# A nanobody against a bacterial VOC domain-containing protein

The starting design was a 115-residue nanobody (VHH) set against the strands and neighbouring loops of a bacterial VOC domain-containing protein. All structures and binding effects described here were predicted by computation, not measured.

Target sequence: MQLDHITIRTSNLPKARAFFLEVFPDLKERPRPKAIERVPGHWLYAGEEPIVHLISSFGGRLDQGGEAWDHIGFRLDDYAGFRDRLERLQIPYAPMDIPELDERRLFFRTPGGPLIEAVFRETHNKEEM

Starting nanobody: EVQLVESGGGLVQAGESLRLSCAASGSIILLSNFGWYRQPPGKQREGVAAINSNGKIAYAESVKGRFAISKANAKNTVYLQMNSLRPEDTAVYYCKVEIAYFGYWGQGTQVTVSS

A model of the two together, with the target as the first chain:
Amino acid sequence: MQLDHITIRTSNLPKARAFFLEVFPDLKERPRPKAIERVPGHWLYAGEEPIVHLISSFGGRLDQGGEAWDHIGFRLDDYAGFRDRLERLQIPYAPMDIPELDERRLFFRTPGGPLIEAVFRETHNKEEM
Amino acid sequence: EVQLVESGGGLVQAGESLRLSCAASGSIILLSNFGWYRQPPGKQREGVAAINSNGKIAYAESVKGRFAISKANAKNTVYLQMNSLRPEDTAVYYCKVEIAYFGYWGQGTQVTVSS
């Protein structure tokens, strides 16, 4: 199990982007998958991994709490086993796959509300390789 | 795919009430944040009321005490009870569902409040 990424939700997407790129010069922006483009945002890469995700909180502001961490992503193996465990524990979850990345994802919340994303890159090493 | 269907809009007189409904397809409502937004004629879309996945509610100052947001998880439906309506509440009302990278808007329902 590895930490895959953090996601920050912000009402000022250009300012947040500029902050991360200026403070962390090793971060580089690359295009996001089309599957997630409905919410404006940026993916910031350290090498080949998009470790920082920025997403917009949309239009007029209602909450007074401002911007915060949206969720944390973990990279895991065994999608079916993980899903079966969530079901046994009676934890509600939503599958949200990203076909462009050949990835399967499960979203669920802690009891206190923080959102978690489980990311499964169940790409087989080809056994003939 | 998530689809959102608003209903309950219409023409009413000032001081009357309306209840808007937003029915969501799919089972993501338990994990999602919901919001009601409105776009008055010739103005930008603005937030009206929101309810997060934990049931925490927020309102725009202009509607506090008059509007109430609620949700029925078993029906995948979010409601906006609008009481003591004023002409300035005239707008197209939209519901929005949001989780992580995914955000979905309904097509909107017209509310018109005549004096």

Residues are numbered sequentially along each chain, without an antibody numbering scheme. The binder's CDR3 loop supplied much of the interface: Glu98 formed a salt bridge with target Arg9, while Ile99 through Phe102 gathered around target Phe107. Leu31 in CDR1 and Ser53 in CDR2 both met target Arg109. Each round mutated the current lead, meaning the best design so far.

## CDR3 and its flanking contacts

Round 1 made Tyr101→Glu. The tyrosine had hydrogen-bonded to target His5 and Glu117 and rested against Ile36, His53, Ile55, His71 and Phe107. Think of this mutation as a predicted upgrade to binding, which made it the current lead. Glutamate still touched target Ile36, His53 and Ile55, and now hydrogen-bonded to Trp43 and His53. Those rings can donate hydrogen bonds to a carboxylate, which probably outweighed repulsion from nearby target Glu117.

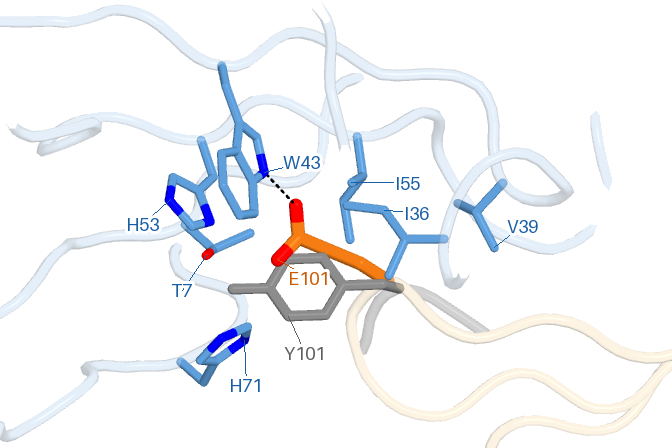
Tyr101→Glu near target Ile36, Trp43, His53 and Ile55, with the old side chain gray, the new one orange and target residues blue. The close-ups each come from a single predicted structure, whose polar contacts are dashed; the text goes by what most predictions agree on, which may be fewer bonds.

Round 2 paired Ser53→Pro with Tyr104→Asp. The serine had hydrogen-bonded to target Arg109, and the tyrosine had grazed target Met96. The pair yielded a binder predicted to grip about as firmly as the current lead, which stayed in place. Proline leaned on Arg109, aspartate formed a salt bridge with target Arg38, and binder Leu30 reached target Pro92. Gains and losses may have cancelled, or each may have mattered little.

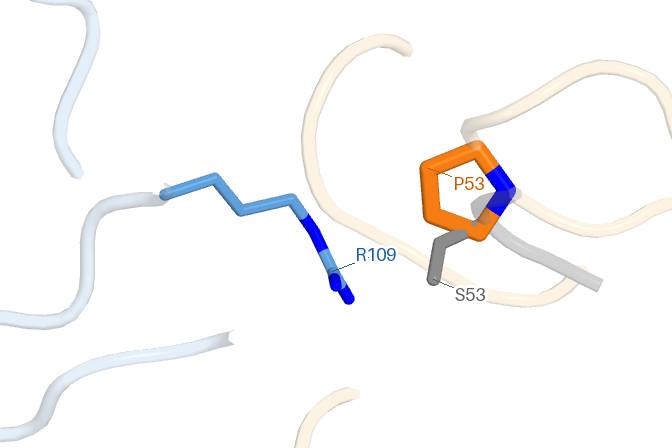
Ser53→Pro beside target Arg109.

Consider round 3's Glu101→Leu, which replaced the side chain bonded to target Trp43 and His53. Relative to the current lead, predicted affinity fell sharply. No reliable bound arrangement emerged, leaving no new contacts to inspect. Leucine is roughly glutamate's size but its side chain cannot hydrogen-bond, suggesting that filling this space was not enough.

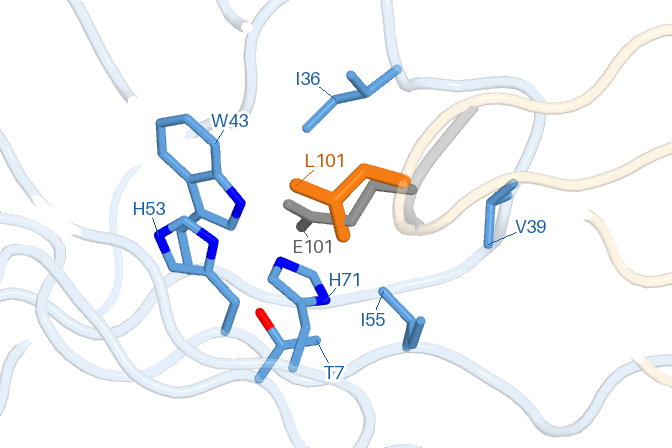
Glu101→Leu among target Ile36, Trp43, His53 and Ile55.

## CDR1 at target Phe58 and Arg109

Round 4 introduced Asn33→Asp where asparagine had lain against target Phe58. Its effect on binding was computed, and the call was neutral, so it was not kept. Aspartate held that contact and added a salt bridge to target Arg9. The cost of stripping water from the charges may have offset their attraction.

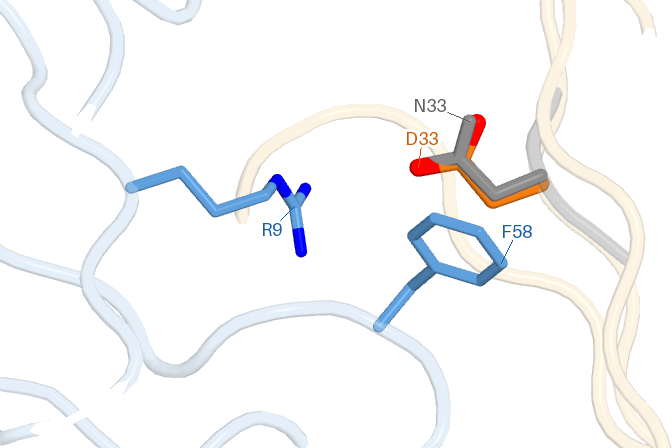
Asn33→Asp with target Arg9 and Phe58.

Round 5 combined Leu31→Trp and Tyr104→Pro. The leucine had touched target Tyr93, Ala94, Phe108 and Arg109, while the tyrosine had brushed target Met96. The predicted consequence for complex formation was a loss. Tryptophan kept the backbone hydrogen bond to Arg109 and reached target Pro92, but gave up Ala94 and Phe108; proline skimmed target Arg38. Either a poorly seated ring or a constrained CDR3 backbone could have been responsible.

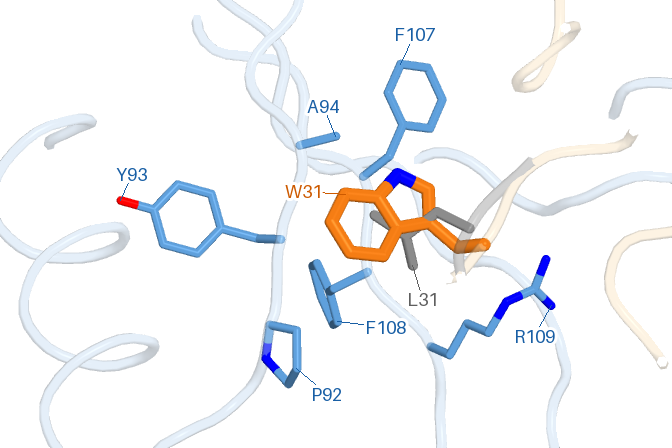
Leu31→Trp beside target Pro92, Tyr93, Ala94 and Arg109.

## CDR3 around target Phe107

Round 6 made Ala100→Gly, removing the methyl group from a residue that touched target Phe107 and bonded through its backbone to target Arg9. In this variant, predicted recognition of the target was better, and it became the current lead. Glycine kept the hydrogen bond but lost the Phe107 contact, while binder Leu30 and Phe102 gained target Pro92 and Arg105, respectively. Its small size or backbone freedom probably let the loop settle more comfortably.

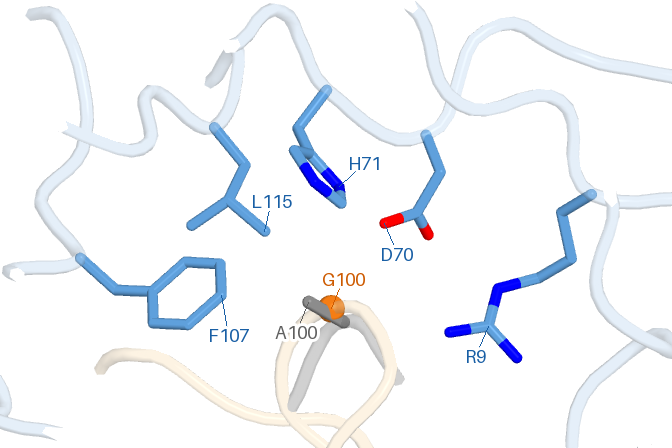
Ala100→Gly near target Arg9, His71 and Phe107.

Round 7 tried Ile99→Tyr, where isoleucine had nestled against target Phe107 and Leu115. Think of it as a large downgrade to predicted binding. Tyrosine kept Phe107 but traded Leu115 for target Ala94 and Met96. Contacts appeared elsewhere with target Gly59 and Ala35, while those just gained with Pro92 and Arg105 vanished. The longer side chain seems to have shifted the binder's seating.

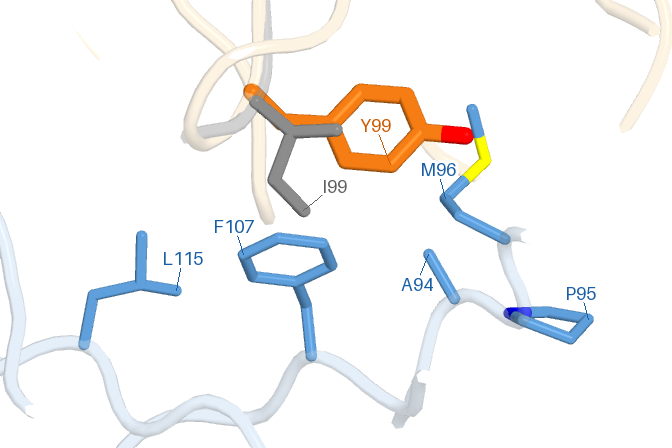
Ile99→Tyr among target Ala94, Met96, Phe107 and Leu115.

Round 8 joined Gly100→Asp with Phe102→Leu. The glycine backbone had bonded to target Arg9, and the phenylalanine had contacted target Ile36, Met96, Ile98, Arg105 and Phe107. The result was a binder expected to grip far less firmly than the current lead, and it could not be placed on the target with confidence. Crowding at position 100 and lost aromatic packing were both plausible causes, but could not be separated.

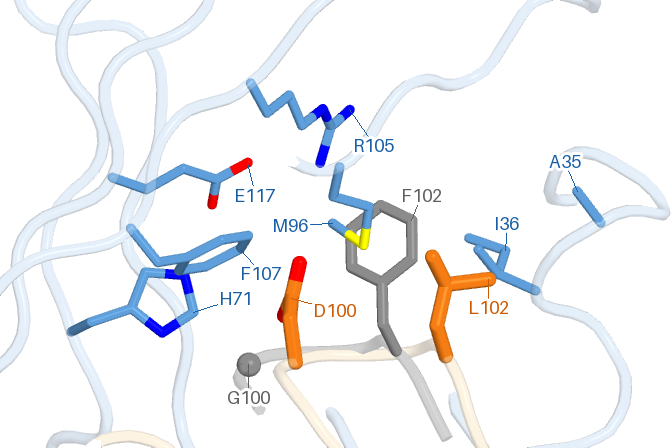
Gly100→Asp and Phe102→Leu near target Ile36, Met96, Arg105 and Phe107.

## The CDR1 and CDR2 face and the edge of CDR3

Consider Phe34→Ala and Ser53→Ala, made together in round 9. The phenylalanine had only grazed target Phe58, and the serine had hydrogen-bonded to target Arg109. Predicted affinity rose above that of the current lead, and both mutations were carried forward. Each alanine lightly touched its predecessor's partner, and binder Lys96 came to rest on target Phe58. Trimming may have eased the fit, though the contacts did not clearly explain the gain.

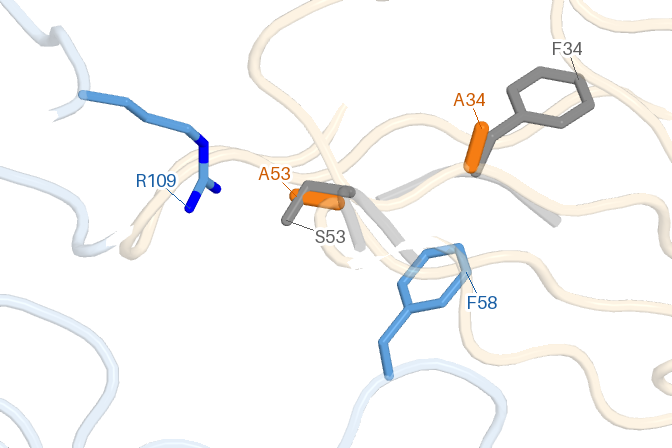
Ser53→Ala and Phe34→Ala with target Arg109 and Phe58.

Round 10 tested Asn33→Phe with Ala34→Lys. Both old residues had met target Phe58, the alanine only faintly. The computed call on binding was unfavorable. Phenylalanine touched target Phe58 and Asp63, lysine found no lasting partner, and binder Ala50 lost its contact with Phe58. Added bulk or an unpaired charge may have disturbed the packing around that ring.

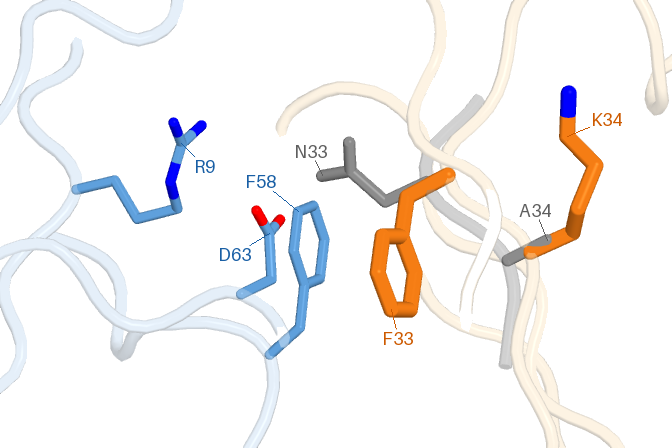
Asn33→Phe and Ala34→Lys near target Arg9, Phe58 and Asp63.

Round 11 made Lys56→Arg and Tyr104→Trp. The lysine had skimmed target Asp63, while the tyrosine by now lay against target Met96. For modelled complex formation, the pair made essentially no difference, and the current lead stood. Arginine made no consistent contact and tryptophan stayed on Met96, so these conservative swaps apparently offered nothing new.

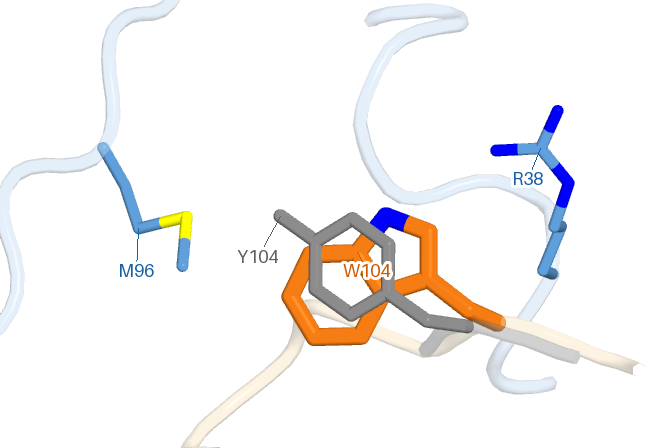
Tyr104→Trp beside target Arg38 and Met96.

Round 12 combined Ala58→Leu and Tyr104→His, replacing residues that touched target Leu62 and Met96, respectively. In this variant, predicted recognition improved, making it the current lead. Leucine spanned target Leu62 and Asp63, whereas histidine only brushed target Arg38 and Met96. Broader packing by the leucine was a plausible explanation, although neither mutation was tested alone.

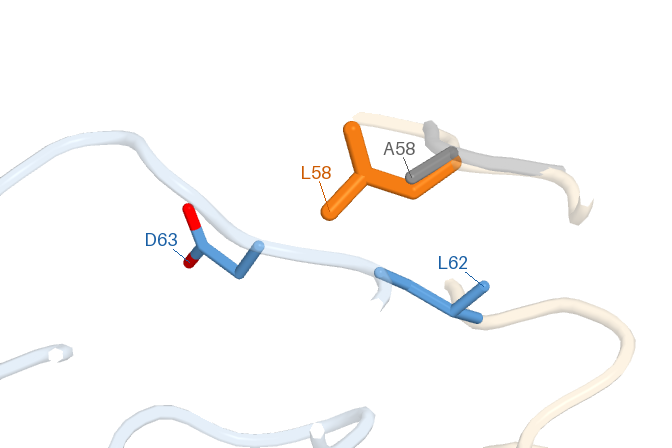
Ala58→Leu with target Leu62 and Asp63.

## The CDR3 tip near target Arg9 and His53

Round 13 introduced Gly100→Asn at the residue whose backbone bonded to target Arg9. Think of this as a steep predicted downgrade to binding. No dependable model of the complex emerged. Asparagine is uncharged, so the likely difficulty was side-chain bulk or the backbone shape this position required.

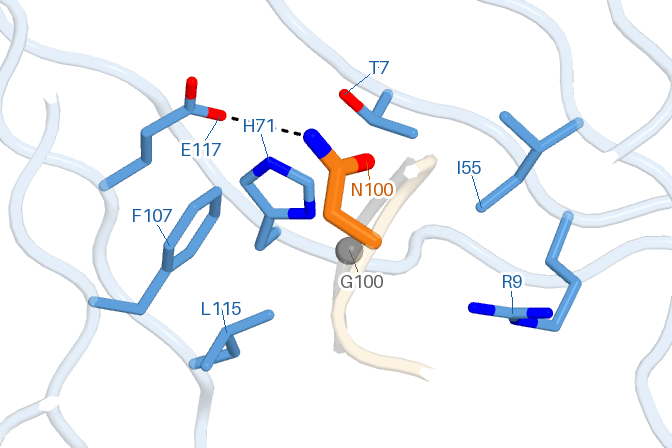
Gly100→Asn near target Arg9, His71, Phe107 and Leu115.

Round 14 paired Ala34→Phe with Glu101→Phe. The alanine had grazed target Phe58, and the glutamate had bonded to target Trp43 and His53. This yielded a binder predicted to hold far more weakly than the current lead. The restored Phe34 still only grazed Phe58. Phe101 spread over a broad target patch including Arg32, Val39 and Trp43, but glutamate's hydrogen bonds were gone. So were the links from binder Glu1 and Lys96 to target Arg38, and from Gly100 to target Arg9. Extra packing apparently could not replace these polar contacts.

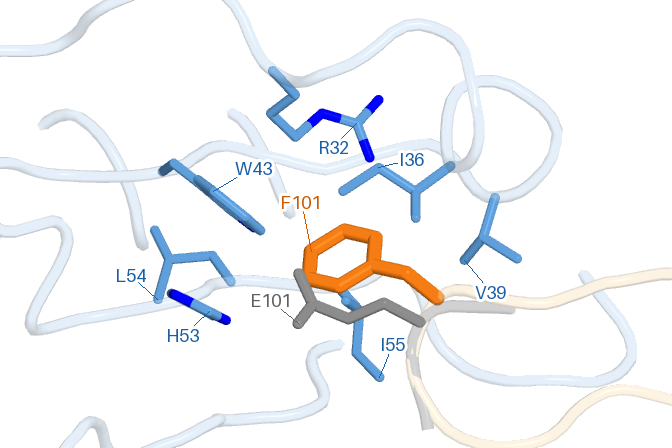
Glu101→Phe among target Arg32, Val39, Trp43 and His53.

Consider round 15's Gly100→Ala, which restored the starting residue where glycine had offered target Arg9 a backbone hydrogen bond. Computed affinity dropped far below that of the current lead. Alanine kept the bond and regained target Phe107, but binder Glu1 lost its salt bridge to target Arg38. Together with round 6, this suggested that even a methyl group could alter how the binder sat.

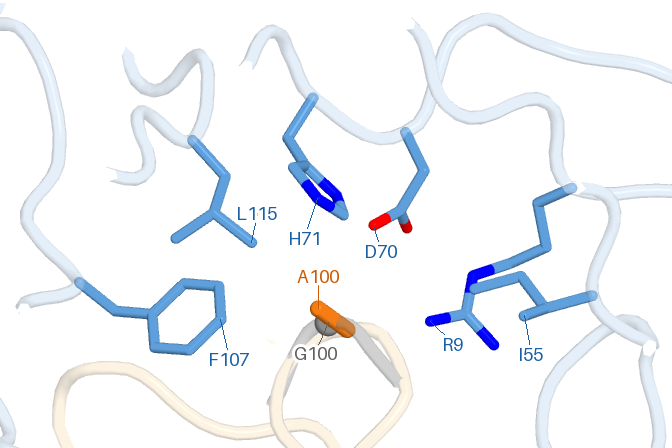
Gly100→Ala near target Arg9, His71 and Phe107.

Round 16 combined Gly100→Ala and Glu101→Phe, changing the residues bonded to target Arg9, Trp43 and His53. Their effect on binding was modelled, and the call was strongly unfavorable. Alanine touched target Phe107 and phenylalanine covered the patch around Trp43, but neither retained those hydrogen bonds. Binder Lys56 gained a salt bridge to target Asp63, while binder Glu1 and Tyr37 let go of target Arg38 and Gly59. Again, nonpolar contact seemed a poor substitute for well-placed polar bonds.

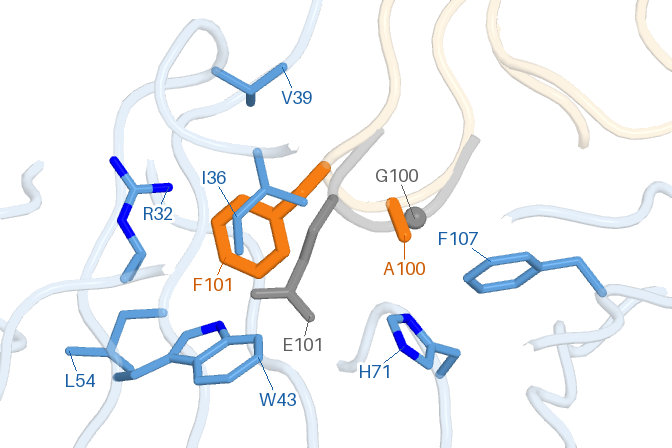
Glu101→Phe and Gly100→Ala near target Ile36, Trp43, His71 and Phe107.

## The whole interface

The best design was the one from round 12, predicted to bind far better than the start. It carried Phe34→Ala, Ser53→Ala, Ala58→Leu, Ala100→Gly, Tyr101→Glu and Tyr104→His.

Final nanobody: EVQLVESGGGLVQAGESLRLSCAASGSIILLSNAGWYRQPPGKQREGVAAINANGKILYAESVKGRFAISKANAKNTVYLQMNSLRPEDTAVYYCKVEIGEFGHWGQGTQVTVSS

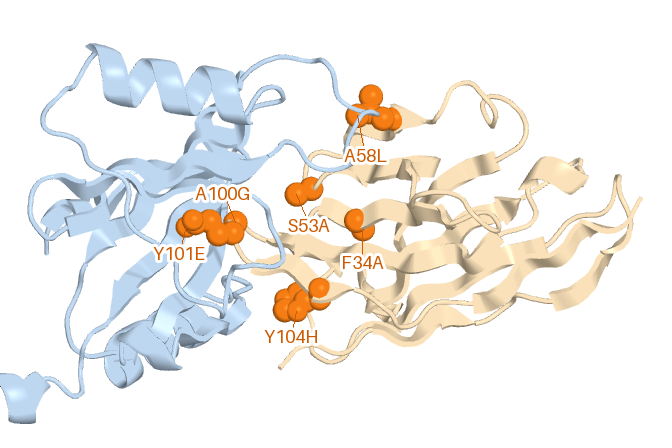
The final complex, with the target pale blue, the binder pale orange and side chains that differ from the start as orange spheres.

The predictions favored a closely fitted CDR3: isoleucine at 99 against target Phe107 and Leu115, glycine at 100 with its backbone bonded to target Arg9, and glutamate at 101 hydrogen-bonded to target Trp43 and His53. On either side, binder Glu98 supplied a salt bridge and Phe102 broad aromatic packing, though neither was varied alone.

Around that core, they favored leucine at binder positions 31 and 58 and alanine at 34 and 53, all on the evidence of paired mutations. Position 104 appeared more tolerant, and added salt bridges brought no evident benefit. Above all, the predictions favored avoiding a side chain at 100, a purely hydrophobic residue at 101 and a bulky ring such as tyrosine at 99.